# Mutating a minibinder against a Herbaspirillum pilin

The surface this binder covers is a patchwork of loops and short stretches of strand, rich in alanine, serine, threonine and glycine. It belongs to the major type 1 subunit fimbrin (pilin) of an unclassified Herbaspirillum. Every structure and binding effect described here comes from computation, not measurement.

Target sequence: MKKTIIASLFAIAISPTLAQAADGTLSFTGNVTSTTCTLTSGTNGTQTVAMPAVNVASLGRANEVAGLTTFNVTLGNCGSTARLVRLDFGDAGSTVDPTTGRLINTARTNSNVQIALLDGHTATTPMRLGTPAAQTSAVTTASGGASIPLAAQYVATGGAATAGAVASSIQFTIAYP

Starting binder, 74 residues: DDDEDEEIEKVYLEMLKDDYGLPEAGQKAFAKELKKRMAKAKTQEEEYEVQAKMMDVMKRLLKKYGLKKKKKKQ

A model of the two together, with the target as the first chain:
Amino acid sequence: MKKTIIASLFAIAISPTLAQAADGTLSFTGNVTSTTCTLTSGTNGTQTVAMPAVNVASLGRANEVAGLTTFNVTLGNCGSTARLVRLDFGDAGSTVDPTTGRLINTARTNSNVQIALLDGHTATTPMRLGTPAAQTSAVTTASGGASIPLAAQYVATGGAATAGAVASSIQFTIAYP
Amino acid sequence: DDDEDEEIEKVYLEMLKDDYGLPEAGQKAFAKELKKRMAKAKTQEEEYEVQAKMMDVMKRLLKKYGLKKKKKKQ
Repeated sequence: MKKTIIASLFAIAISPTLAQAADGTLSFTGNVTSTTCTLTSGTNGTQTVAMPAVNVASLGRANEVAGLTTFNVTLGNCGSTARLVRLDFGDAGSTVDPTTGRLINTARTNSNVQIALLDGHTATTPMRLGTPAAQTSAVTTASGGASIPLAAQYVATGGAATAGAVASSIQFTIAYP
Repeated sequence: DDDEDEEIEKVYLEMLKDDYGLPEAGQKAFAKELKKRMAKAKTQEEEYEVQAKMMDVMKRLLKKYGLKKKKKKQ
């Protein structure tokens, strides 16, 4: 290292061997952005949807539905430029019944109740959760925010529902089509 | 604000055209409904209602023309 440095200094004595002036300049400009929305309708990344109590008679036969509940998943910090956003529910987790594509009641066994998720407030056909991953329809952001309309309903599954608690959950990511 | 409205329309129409192949008549119908509803929205809650309604409009138009999302171009 010392001898290499000395050789470089000795080369300076031969003017103008290295043409110390630049022949040209490359100038680079660009932008690295973090315009990723955040969930604003929940607390600590979790949103709770309270569904109404329904009478077991409303779920007295397989495939009967009750307790339609509309809700929104709201997003913020999406940046100032309008863009498409949607929810992606991913591949099937342990809370999704792969046969029905509905959410399993995790509060108890033998309830004959599942929860269907619907894409929009007025949708009549449930999403099929699981594989391949289900996605909502897209909306645009506006003023850095968005609201994704969804609905949930109880579905009698396998027979007449039994009375008791119903609970379930599903994870999602925010997708940018 | 008016510039944002135009950008929102552009984003929707590009998706409907490029991803679904929505015909020009459907694009015009979508744009007309979007402009009408955006002109009425004064609050953030009303803007969210527009997003919900336009999702319904999009689904109706896609069903009317028998359209599904295309696979991405390879």

Each step mutates the reference, meaning the best binder so far, and is judged against it.

## Step 1: Asp56→Asn

Q: The starting binder has no reliable pose, so its Asp56, in helix 3, has no known partner. What does the neutral Asn do?

A: The predicted effect is negative. The pose remains uncertain, leaving no contacts to explain why.

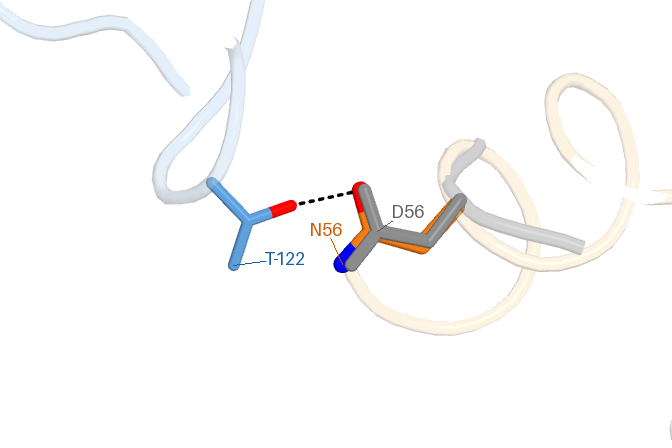
Asp56→Asn with target Thr122; close-ups show the old side chain in gray, the new in orange and target residues in blue. Only one of the repeated predictions is pictured each time, with dashes for its possible hydrogen bonds; some don't hold up in repeat predictions, and the text doesn't count them.

## Step 2: Glu4→Arg

Q: Glu4, in binder helix 1, also has no established contacts. What if Arg reverses its charge?

A: This is predicted to diminish binding. Again no dependable pose emerges, and the starting binder remains the reference.

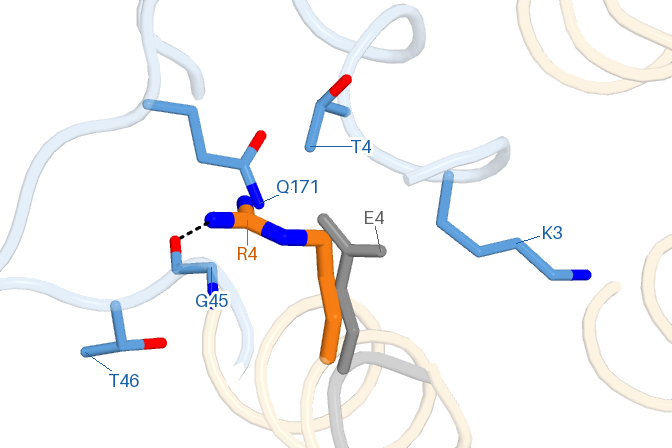
Glu4→Arg with target Lys3, Thr4, Gly45, Thr46 and Gln171, the old binder overlaid on the new pose.

## Step 3: Lys59→His

Q: Lys59, in binder helix 3, has no defined partner either. How does His fare?

A: The predicted effect is strongly positive, and this becomes the reference. The binder now adopts a credible pose, with His59 hydrogen-bonding to target Asp119 and Ser137 and resting against Asp119 and Thr125. A compact ring that can both donate and accept hydrogen bonds probably anchors here better than a flexible lysine.

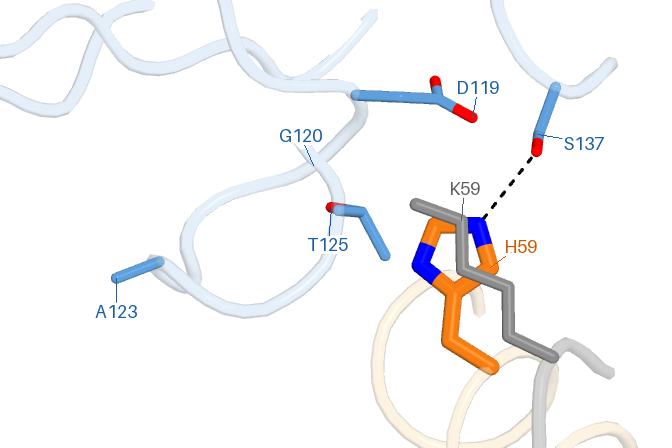
Lys59→His with target Asp119, Gly120, Ala123, Thr125 and Ser137.

## Step 4: Met15→Tyr

Q: Met15, in binder helix 1, lies against target Leu84. What happens with Tyr?

A: The predicted effect is neutral, so Met stays. Tyr15 keeps the Leu84 contact, touches target Ala138 and hydrogen-bonds to its backbone, while binder Met58 reaches target Ser137. Covering Leu84 may be all this position needs to do.

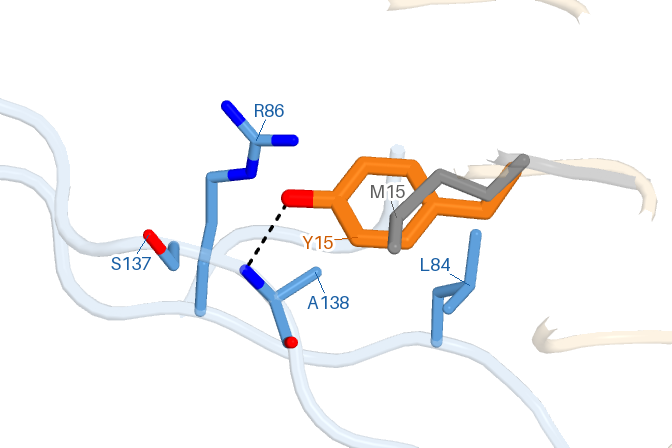
Met15→Tyr with target Leu84, Arg86, Ser137 and Ala138.

## Step 5: Ile8→Val

Q: Ile8, in binder helix 1, spans target Thr140 and Ala142. What comes of Val, one carbon smaller?

A: Binding is predicted to diminish. Val8 holds Thr140 but loses Ala142, apparently too short to reach both. A new hydrogen bond from binder Glu7 to the backbone of target Ala82 does not compensate.

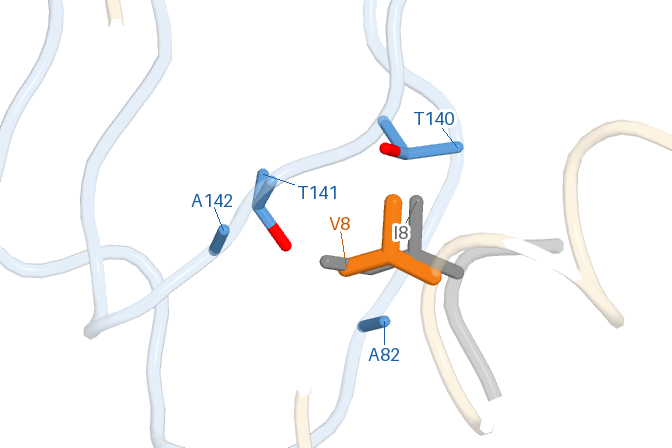
Ile8→Val with target Ala82, Thr140, Thr141 and Ala142.

## Step 6: Glu4→Ala

Q: In the current pose, binder Glu4 leans on target Ala142 and hydrogen-bonds to both the backbone and side chain of Ser143. How does Ala compare?

A: The predicted effect is negative. Ala4 makes no lasting contact with the target, as a methyl group offers neither the reach nor the hydrogen bonds of glutamate.

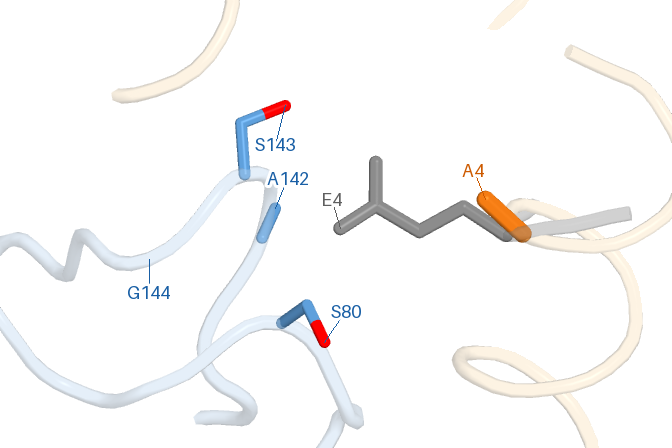
Glu4→Ala with target Ser80, Ala142, Ser143 and Gly144.

## Step 7: Glu4→Ser

Q: What if the same Glu4, the partner of target Ala142 and Ser143, becomes the small, polar Ser?

A: Predicted binding diminishes sharply. Ser4 also fails to engage the target, and binder Glu7 leaves target Ala82, although binder Met58 gains target Ser137. Polarity seems of little use without the length to reach the loop.

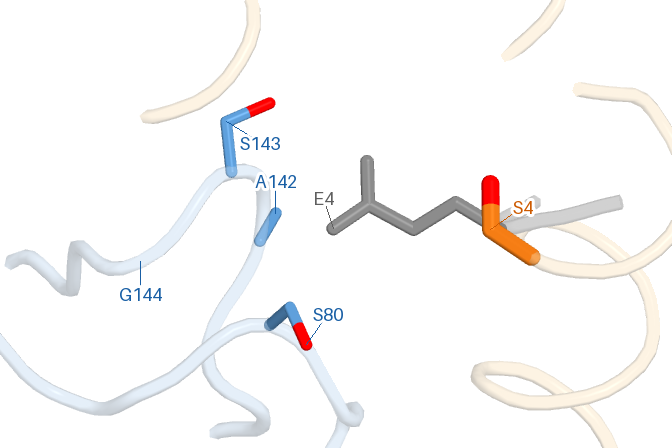
Glu4→Ser with target Ser80, Ala142, Ser143 and Gly144.

## Step 8: Tyr12→Trp

Q: Tyr12, in binder helix 1, sits on target Val139 and Thr140. What does the larger Trp do?

A: The predicted effect is strongly negative. Trp12 touches the same two residues, but binder Gln51 loses target Ala146. The extra bulk may disturb the seating of helix 3.

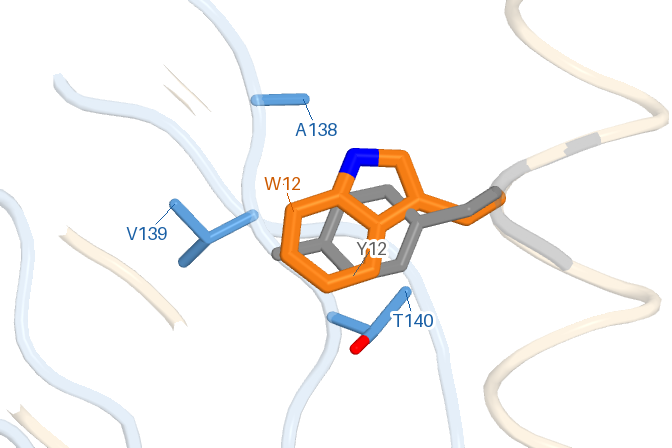
Tyr12→Trp with target Ala138, Val139 and Thr140.

## Step 9: Met55→Gln

Q: Met55, in binder helix 3, contacts target Asp119, Ser137 and Pro149. What follows from Gln, similar in length but polar?

A: This is predicted to diminish binding greatly, and the pose becomes unreliable. Burying an amide against proline probably costs hydrogen bonds to water that the target does not replace.

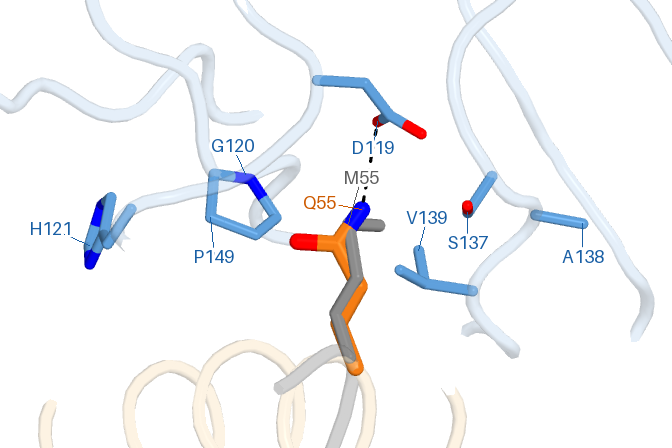
Met55→Gln with target Asp119, Gly120, His121, Ser137, Ala138, Val139 and Pro149.

## Step 10: Tyr48→Lys

Q: Tyr48, in binder helix 3, covers target Thr74, Ala146 and Ser147. How does Lys do there?

A: The predicted effect is heavily negative, with no trustworthy pose remaining. This uncharged patch of strand likely suits a broad ring better than a slender, charged chain.

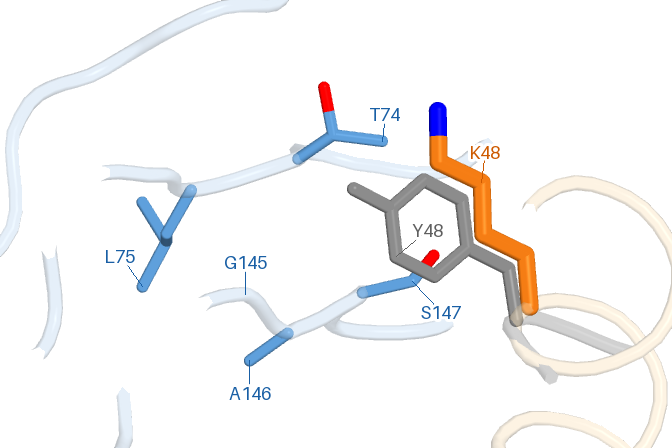
Tyr48→Lys, overlaid on the reference pose, with target Thr74, Leu75, Gly145, Ala146 and Ser147.

## Step 11: Ile8→Met

Q: Binder Ile8 bridges target Thr140 and Ala142. What about the longer, unbranched Met?

A: Binding is predicted to diminish steeply. Met8 keeps Ala142 and loses Thr140, the reverse of Val. Isoleucine's combination of branching and length seems to let it touch both.

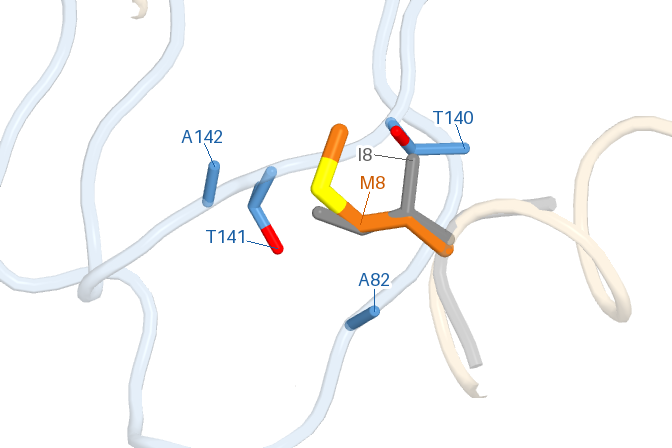
Ile8→Met with target Ala82, Thr140, Thr141 and Ala142.

## Step 12: Glu47→Asn

Q: Glu47, in binder helix 3, only grazes target Ala142 and Ser143. What does the shorter, neutral Asn change?

A: It is predicted to boost binding and joins His59 in the reference. Asn47 settles against Ala142. Nearby, binder Gln44 hydrogen-bonds to the backbone of target Ala142, binder Tyr48 gains target Gly145, and binder Gln51 gains target Val139. Removing a long, charged side chain plausibly lets the helix sit more snugly.

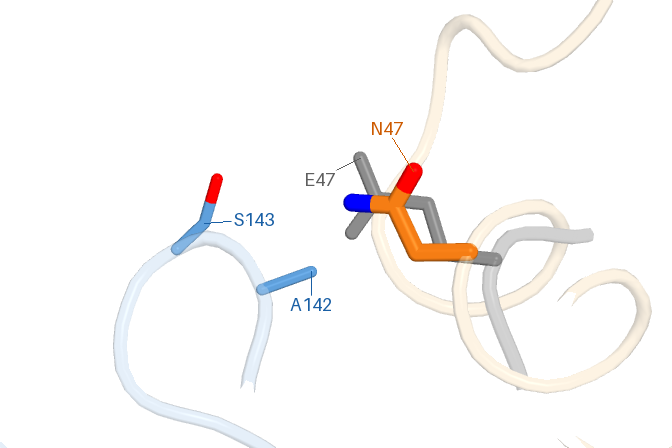
Glu47→Asn with target Ala142 and Ser143.

## Step 13: Ala52→Gly

Q: Ala52, in binder helix 3, rests on target Pro149. What happens when Gly removes its methyl group?

A: Predicted binding is essentially unchanged, and Ala is retained. Gly52 only brushes Pro149, which suggests that this small contact contributes little.

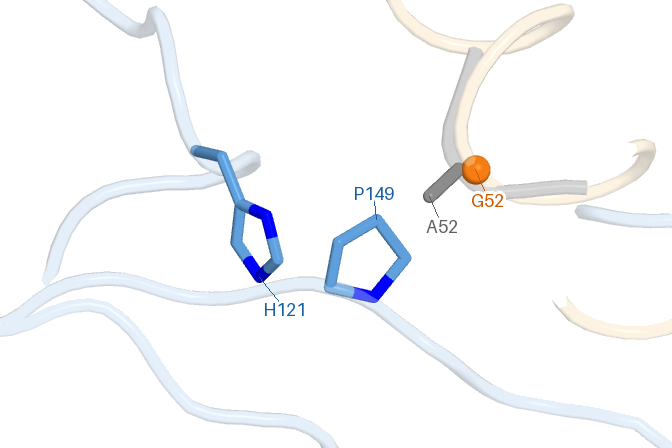
Ala52→Gly with target His121 and Pro149.

## Step 14: Tyr12→Ile

Q: Binder Tyr12 still lies over target Val139 and Thr140. How does the aliphatic Ile compare?

A: The predicted effect is strongly negative, and the binder no longer docks convincingly. Hydrophobicity alone appears insufficient without tyrosine's flat shape and reach.

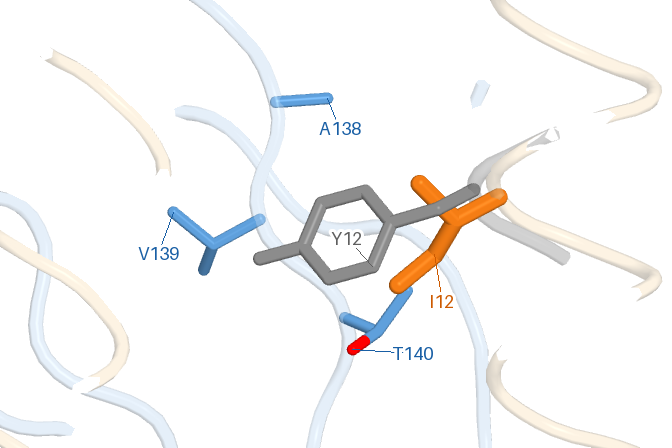
Tyr12→Ile, overlaid on the reference pose, with target Ala138, Val139 and Thr140.

## Step 15: Tyr12→His

Q: What if His, a smaller ring, takes Tyr12's place on target Val139 and Thr140?

A: This too is predicted to diminish binding severely, leaving the pose uncertain. Together with Trp and Ile, it points to a site that fits tyrosine's particular size and shape.

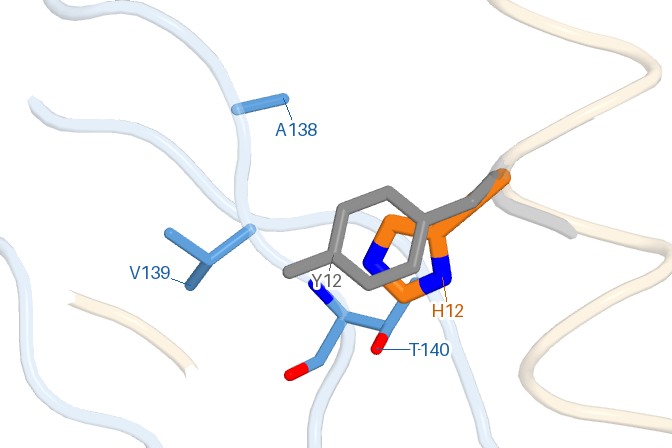
Tyr12→His, overlaid on the reference pose, with target Ala138, Val139 and Thr140.

## Step 16: Met55→Val

Q: In the present reference, binder Met55 touches target Ser137 and Pro149. What does the shorter, branched Val do?

A: The predicted effect is positive, and Val55 is carried forward. It touches the same two residues, so the contacts alone do not explain the gain. Unlike Gln it is nonpolar, and it may pay less than flexible Met for being held still.

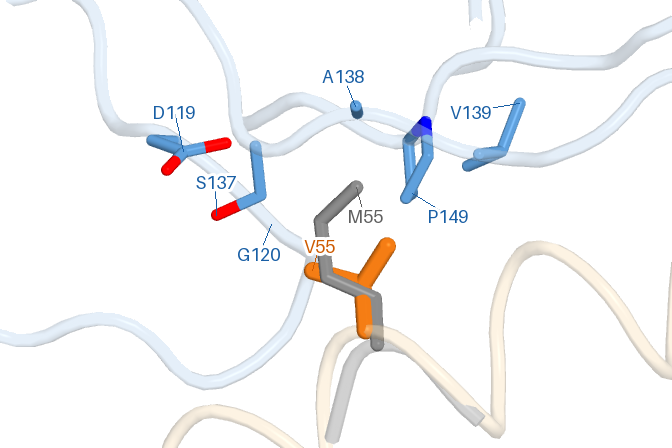
Met55→Val with target Asp119, Gly120, Ser137, Ala138, Val139 and Pro149.

## What this target wants from a binder

The best design carries Glu47→Asn + Met55→Val + Lys59→His. It has a well-defined modelled interface and is predicted to bind far better than the start.

Final binder: DDDEDEEIEKVYLEMLKDDYGLPEAGQKAFAKELKKRMAKAKTQEENYEVQAKMVDVMHRLLKKYGLKKKKKKQ

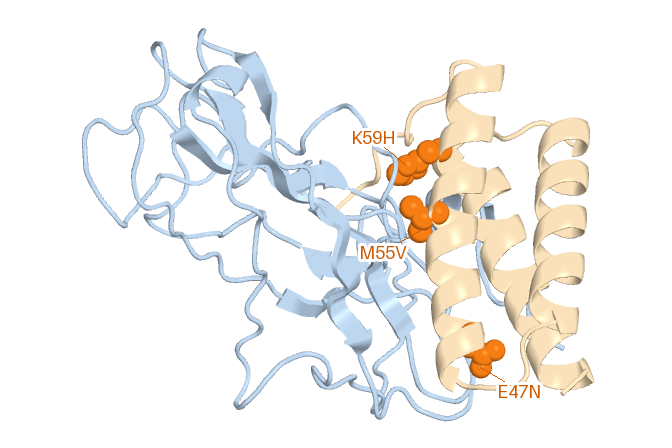
The final complex, with the target in pale blue, the binder in pale orange and the side chains that differ from the start as orange spheres.

On binder helix 1, the predictions favor Glu4 for hydrogen bonds to target Ser143, Ile8 to span target Thr140 and Ala142, and Tyr12 over target Val139 and Thr140, where the final model adds a hydrogen bond to the Thr140 backbone. Position 15 covers target Leu84 about equally well as Met or Tyr.

On helix 3, they favor a short, neutral Asn47 against target Ala142, the ring of Tyr48 over target Thr74 and Gly145 to Ser147, a compact, nonpolar Val55 on target Ser137 and Pro149, and His59 bonded to target Asp119 and Ser137. Position 52 accepts Ala or Gly. Binder Gln51, never mutated, hydrogen-bonds to the target backbone at Thr140, Gly145 and Ser147, and binder Asp56 bonds to target Thr122.

The predictions argue against shortening binder Glu4, reshaping Ile8 or Tyr12, and placing Lys at 48 or Gln at 55. On this surface, a closely fitting shape seems to matter more than added bulk or extra contacts.